# Side-chain substitutions in a nanobody directed at a rhodanese domain

A protein surface that mixes exposed hydrocarbon with charged groups poses two demands at once: a binder must cover the nonpolar parts while leaving each buried polar group a partner. The site considered here, on a rhodanese domain-containing protein from Flavobacteriales, is of this kind. Leucine, methionine and phenylalanine lie among acidic, basic and amide side chains, mostly on helices.

Target sequence: MKTICPKECKLKMQDNPSLKVVDIREAFEYEFCNLGNVHIPMQDFLDNVDSLDKTKTYVLMCKSGNRASALANLLICEKGLNNILVMEGGIMGWKEKNDPSLNIE

The binder is a 119-residue nanobody (VHH), numbered sequentially along the chain rather than by an antibody scheme.

Starting sequence: QVQLVESGGGLVQAGGSLRLSCGASGTISSLYYVGWYRQASGKQRELVASIYIGDDTYYADSVKGRFTISRDNAKNTVYLQMNSLKPEDTAVYYCKAAQYRRGRNYKYWGQGTQVTVSS

Computed backbone of the complex, before any changes:
Amino acid sequence: MKTICPKECKLKMQDNPSLKVVDIREAFEYEFCNLGNVHIPMQDFLDNVDSLDKTKTYVLMCKSGNRASALANLLICEKGLNNILVMEGGIMGWKEKNDPSLNIE
Amino acid sequence: QVQLVESGGGLVQAGGSLRLSCGASGTISSLYYVGWYRQASGKQRELVASIYIGDDTYYADSVKGRFTISRDNAKNTVYLQMNSLKPEDTAVYYCKAAQYRRGRNYKYWGQGTQVTVSS
Repeated sequence: MKTICPKECKLKMQDNPSLKVVDIREAFEYEFCNLGNVHIPMQDFLDNVDSLDKTKTYVLMCKSGNRASALANLLICEKGLNNILVMEGGIMGWKEKNDPSLNIE
Repeated sequence: QVQLVESGGGLVQAGGSLRLSCGASGTISSLYYVGWYRQASGKQRELVASIYIGDDTYYADSVKGRFTISRDNAKNTVYLQMNSLKPEDTAVYYCKAAQYRRGRNYKYWGQGTQVTVSS
């Protein structure tokens, strides 16, 4: 399982159209605070995994990184995917490194 | 195959407590997700609380601080402890579980248990 730090992720998002950040949190978490990323809750992501574009790199973001790590491990173990990254520290890590003004709770 | 059975619903006065149980026929440690949902009459089913593999928990704002989801692997059961109940909590409560194995995402629902909170 590979990870990416929030600072590197922010820079790559600006000029890499093949990199997709996906917020996998629950709807009520996303509605409270989000980064404007694509929102696909973990269960829905797993429902549609066969539709993923193999030419893209998907960065999974949750609150702290724990759900995203579990999802990435499931996809590696069960599907052999190699185009999945986990955002270190999730949206809390993003707050810390990129935007301290976020209110995540 | 996993079968889920809810229990512990009933009639309770406002301010009271109930504990719902979601018993599983399979081993609950193999489930990456268990969630409690509720559906009030005339409304859409909504997520109330969820517990993920590794015991991370998440709550809807309407129940945060009042409800606690927990897992007991020895009893093969997930609980929803509901405190400080309000008439607005009146609904049928369902548990849902999810398991990812052999590349497939299996989802299971219980039949539901009625919770009625009187004023």

All structures are predicted, and every binding outcome is computed from them rather than measured. Each variant is built on, and compared with, the best design so far, termed the incumbent. Substitutions always refer to the binder.

## N105T+K107H

With N105T+K107H in place, the binder is predicted to underperform the incumbent, here the starting design, by a wide margin. In CDR3, N105 hydrogen-bonds to the target's Q43 backbone and D47 and rests against L46, while K107 forms a salt bridge with D47. The variant has no reliable pose. Both partners of D47 change together, so the loss cannot be assigned to either.

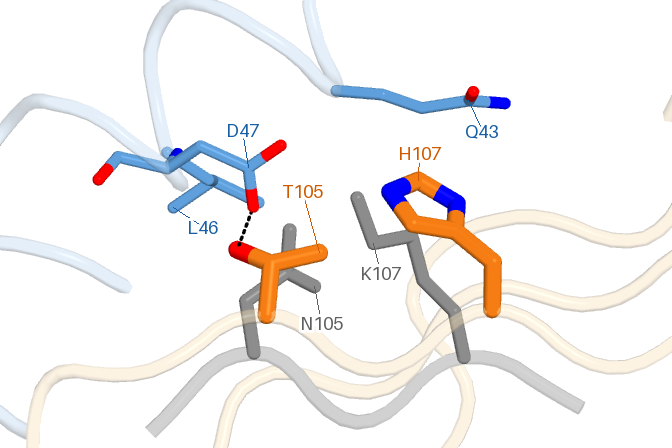
N105T+K107H near target Q43, L46 and D47, with old side chains in gray, new ones in orange and target residues in blue. These views use one predicted model apiece and draw its polar contacts as dashes; only those that persist from model to model count as bonds in the text.

## Y58D+N105T

After Y58D+N105T, the predicted affinity is much lower. Y58 in CDR2 lies against target F28, K63 and R67 and hydrogen-bonds to R67, whereas the variant cannot be placed with confidence. N105T is common to this loss and the previous one, perhaps because threonine lacks the reach and dual hydrogen bonding of the amide. It is never tested alone, however, and Y58D may also contribute.

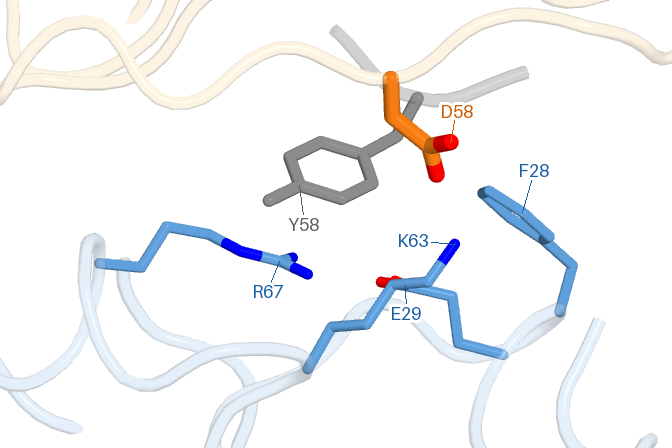
Y58D with target F28, E29, K63 and R67.

## D56L+R102H

The D56L+R102H variant gives a large loss in predicted affinity. D56 in CDR2 hydrogen-bonds to target N66, which a leucine side chain cannot do. R102 in CDR3 bonds to target E78 through its backbone, an interaction that histidine could in principle keep. This makes D56L the more obvious suspect, but no dependable pose emerges and the two effects are not separated.

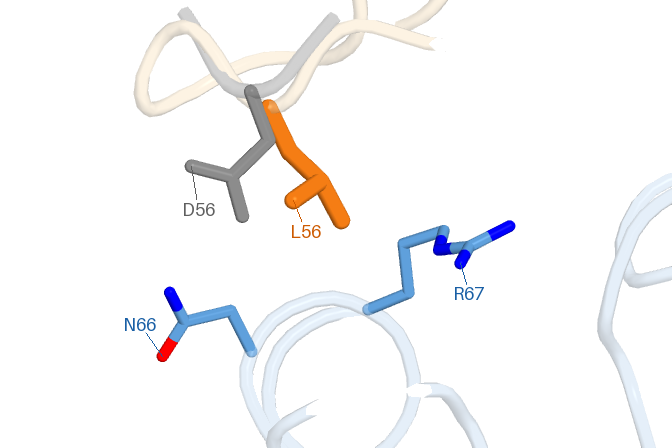
D56L, laid onto the earlier design's pose, with target N66 and R67.

## Y52H

With Y52H, modelled binding weakens sharply. Y52 in CDR2 donates a hydrogen bond to target E26 and contacts M42 and R67. Histidine retains only the R67 contact. The smaller ring apparently cannot span the distance that tyrosine covers, so both a polar anchor and a nonpolar contact are lost.

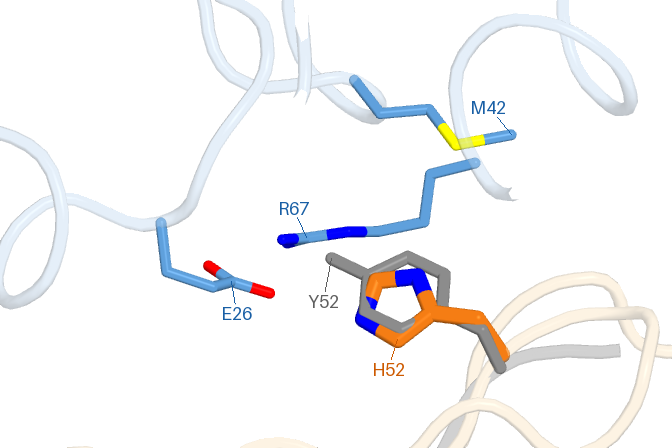
Y52H with target E26, M42 and R67.

## Y32N+I53V

Against the incumbent, Y32N+I53V likely loses heavily on predicted binding. Y32 in CDR1 covers target M42, Q43, L46 and L74, while I53 in CDR2 only grazes A70. The variant yields no trustworthy pose. Replacing a broad ring with a small amide over this largely nonpolar patch is the more plausible cause, although I53V cannot be excluded.

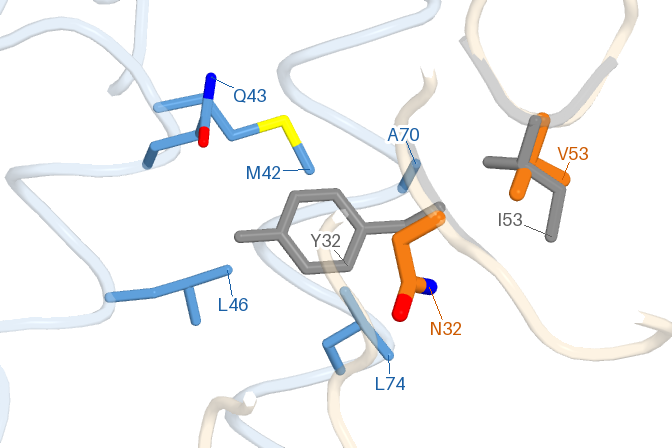
Y32N+I53V, laid onto the earlier design's pose, with target M42, Q43, L46, A70 and L74.

## Y100F

Versus the incumbent, Y100F is predicted to bind better. Y100 in CDR3 sits against target L46, L74 and E78 with no hydrogen bond to the target. Phenylalanine keeps these contacts and adds K79. A reasonable inference is that the hydroxyl is costly to desolvate here, and that a plain ring better suits the leucines and the aliphatic stems of the charged residues. Y100F is carried forward.

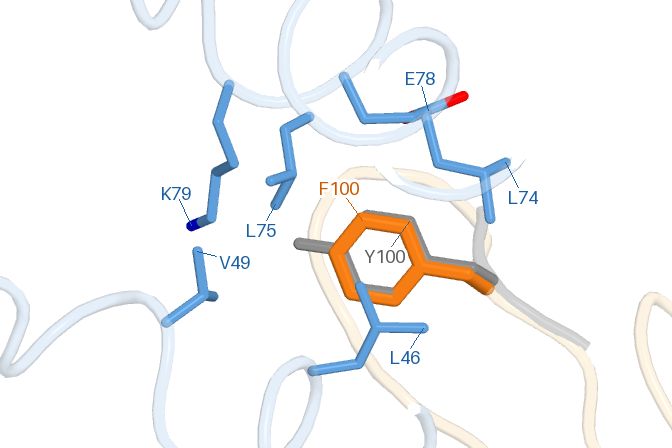
Y100F with target L46, V49, L74, L75, E78 and K79.

## Y33E

With Y33E in place, the modelled binder appears to fall far short of the incumbent. Y33 in CDR1 leans on target Q43, and the glutamate variant has no well-defined pose. The substitution removes an aromatic surface and introduces negative charge in the vicinity of target E26. Either could be responsible.

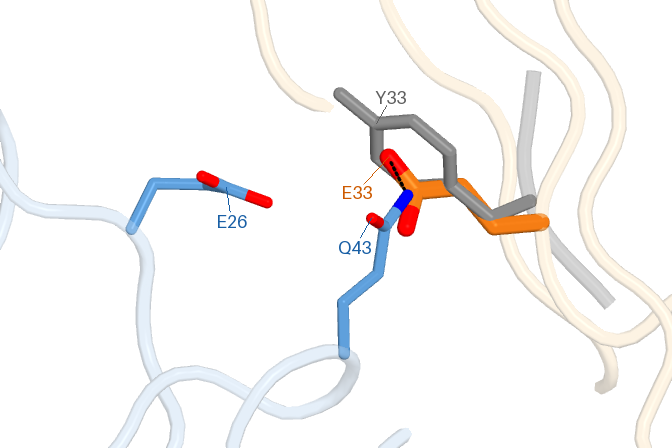
Y33E with target E26 and Q43.

## S50W

After S50W, the computed affinity is far lower. In the incumbent, S50 in CDR2 hydrogen-bonds to target E26. Tryptophan instead presses against E26 and R67, and the binder shifts. Binder Y33 loses target Q43, and framework residue L47 loses E26 and F28. The indole seems too large for the space, making its own contacts at the expense of its neighbors'.

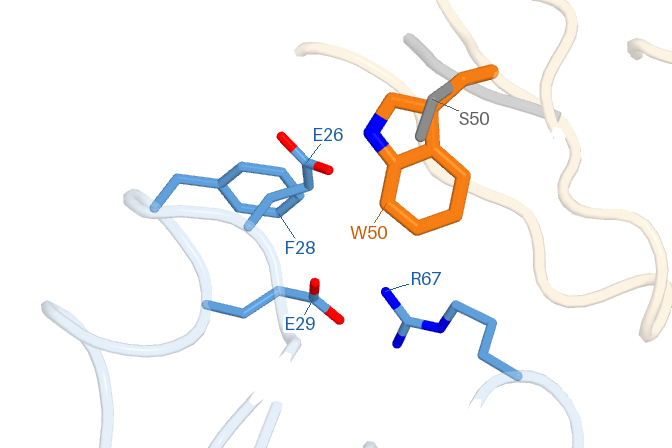
S50W with target E26, F28, E29 and R67.

## K96I

K96I produces a large loss in predicted affinity. K96 in CDR3 hydrogen-bonds to target Q43, whereas isoleucine makes no persistent contact with the target. Binder I53 gains a contact with A70, but the hydrogen bonds from binder S50 to E26 and from binder G103 to E78 disappear, as does the contact of framework A60 with F28. Such scattered changes suggest that the lysine helps to seat the whole binder.

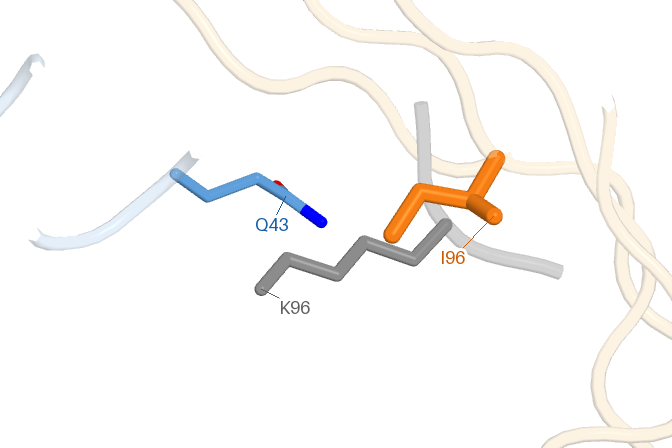
K96I with target Q43.

## A98P

With A98P, predicted binding weakens greatly. A98 in CDR3 makes only marginal contact with target Q43, so direct contacts do not explain the result, and the variant cannot be positioned reliably. Proline removes a backbone NH and restricts torsion angles, which may distort the base of the loop.

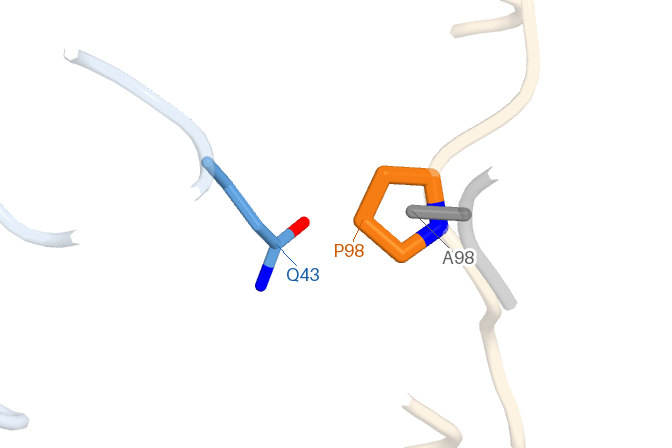
A98P, laid onto the earlier design's pose, with target Q43.

## S50N

Against the incumbent, S50N likely loses on predicted binding, though less severely than S50W. Asparagine gives up the serine's hydrogen bond to target E26 and only brushes that residue. Binder F100 gains target V49, but framework L47 loses E26 and F28, and framework A60 loses F28. The two substitutions at position 50 together suggest that a small hydroxyl side chain satisfies E26 while letting the framework approach closely.

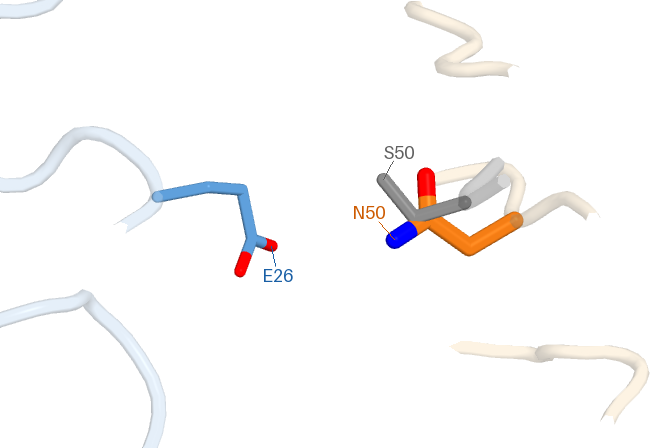
S50N with target E26.

## Y52D+R101P

Versus the incumbent, Y52D+R101P is expected to bind much worse. Y52 bonds to target E26 and contacts E26, M42 and R67, while R101 in CDR3 has only glancing contact with E78. No credible pose results. Aspartate would replace a donor to E26 with a short, like-charged group, consistent with the loss for Y52H. The proline may independently disturb CDR3.

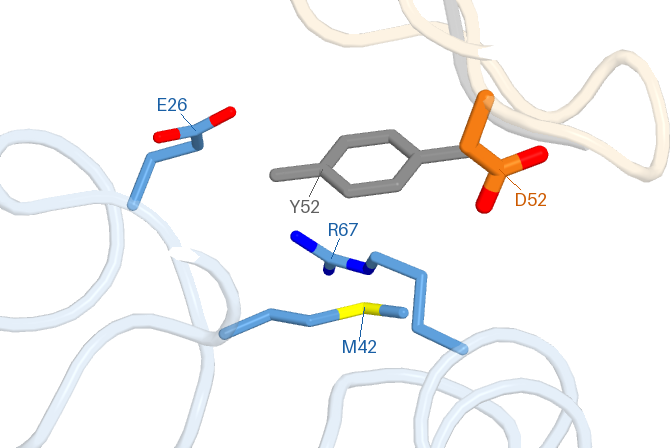
Y52D, laid onto the earlier design's pose, with target E26, M42 and R67.

## Y58P

With Y58P in place, the binder is predicted to outbind the incumbent. Y58 at this stage contacts target F28, E29 and R67 and hydrogen-bonds to R67. Proline lies against E26 and F28 instead. Binder D56 gives up its hydrogen bond to N66, but now meets R67 and forms a salt bridge with it.

The compact ring may free the arginine for a charged partner while preserving nonpolar contact with F28. Tyrosine is evidently dispensable here, so the earlier loss with Y58D+N105T may reflect the added charge or the change at position 105. Y58P joins Y100F in the incumbent.

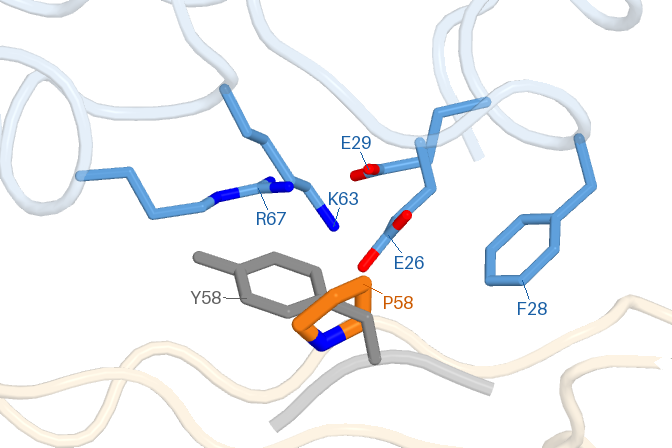
Y58P with target E26, F28, E29, K63 and R67.

## F100H+K107Y

After F100H+K107Y, the predicted affinity is much lower. H100 touches target L46, L74 and E78, just as F100 does. Y107 exchanges the lysine's salt bridge with D47 for hydrogen bonds to D47 and the Q43 backbone, and contacts both residues. These contacts alone do not account for the loss. A polar imidazole among the leucines may be unfavorable, in keeping with Y100F, but K107Y could share responsibility.

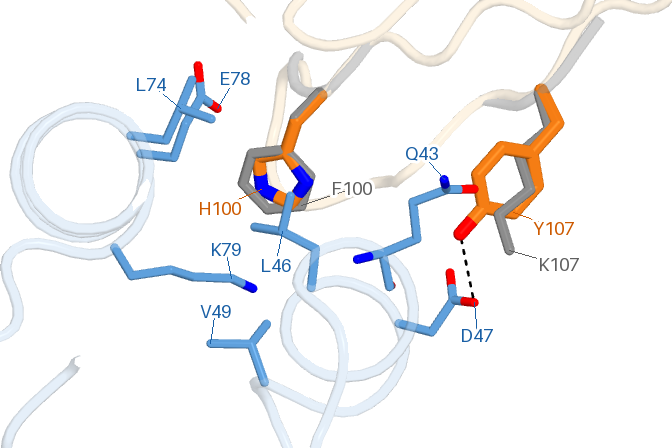
F100H+K107Y with target Q43, L46, D47, V49, L74, E78 and K79.

## R101F+K107H

The R101F+K107H variant gives a gain in predicted affinity. F101, like the arginine before it, scarcely reaches target E78, and H107 replaces the salt bridge to D47 with a hydrogen bond. In CDR2, binder Y52 regains close contact with E26, and D56 recovers its bond to N66.

The local contacts offer no clear explanation, and neither substitution can be credited alone. The salt bridge is not required in this background, which adds to the suspicion that N105T drives the loss with N105T+K107H. Both R101F and K107H are carried forward.

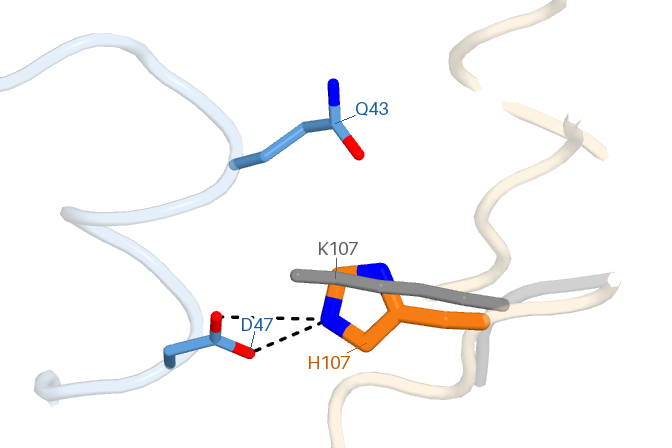
K107H with target Q43 and D47.

## Y32F

With Y32F, modelled binding weakens substantially. Phenylalanine keeps target M42, L46 and L74 and gains A70, but loses Q43. Binder N105 acquires a hydrogen bond to Q43, while K96 loses its own. The Y52 contact with E26 and the D56 bond to N66 also lapse.

Although Y32 shows no direct hydrogen bond to the target, its hydroxyl may help to orient the ring and nearby polar groups. The same chemical change thus has opposite predicted effects at positions 32 and 100. The incumbent stands.

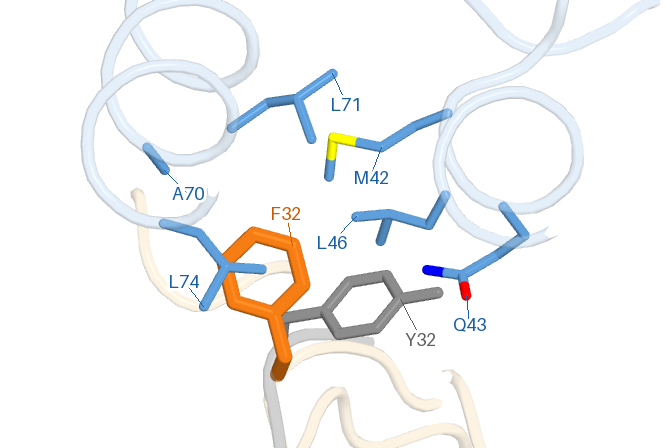
Y32F with target M42, Q43, L46, A70, L71 and L74.

## The resulting design and the preferences of the site

The best design overall carries Y58P+Y100F+R101F+K107H. It is predicted to bind far better than the starting nanobody, and its interface is modelled with confidence.

Final sequence: QVQLVESGGGLVQAGGSLRLSCGASGTISSLYYVGWYRQASGKQRELVASIYIGDDTPYADSVKGRFTISRDNAKNTVYLQMNSLKPEDTAVYYCKAAQFFRGRNYHYWGQGTQVTVSS

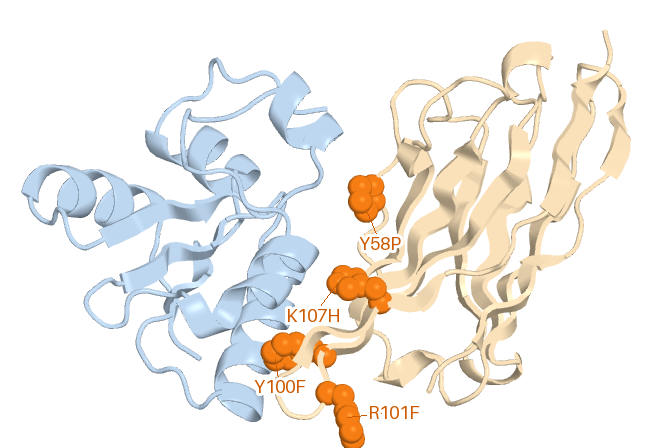
The whole final complex, with the target in pale blue, the binder in pale orange and the side chains that differ from the start as orange spheres.

The predictions favor aromatic cover for the target's nonpolar patch, with a distinct ring at each position. Phenylalanine suits binder position 100, against L46, V49, L74 and the adjoining E78 and K79, whereas position 32, over M42, Q43, L46 and L74, prefers tyrosine.

Around target E26, the models favor two hydroxyl donors of different reach, a small serine at binder position 50 and a long tyrosine at 52. Proline at 58 and framework L47 and A60 cover target F28, while binder D56 pairs with R67 and N66. Target Q43 is best served by binder Y33 and K96. Target D47 takes hydrogen bonds from binder N105 and H107, and E78 from the backbone of R102 and G103. The support for N105 and D56 is less direct, since neither is varied alone.

The predictions argue against enlarging position 50, shortening 52, removing the hydroxyl at 32, placing an acid at 33, replacing the donor at 96 with hydrocarbon, and putting proline at 98. Throughout, they favor side chains that leave neighboring interactions intact, since a new local contact does not make up for a disturbed fit across the site.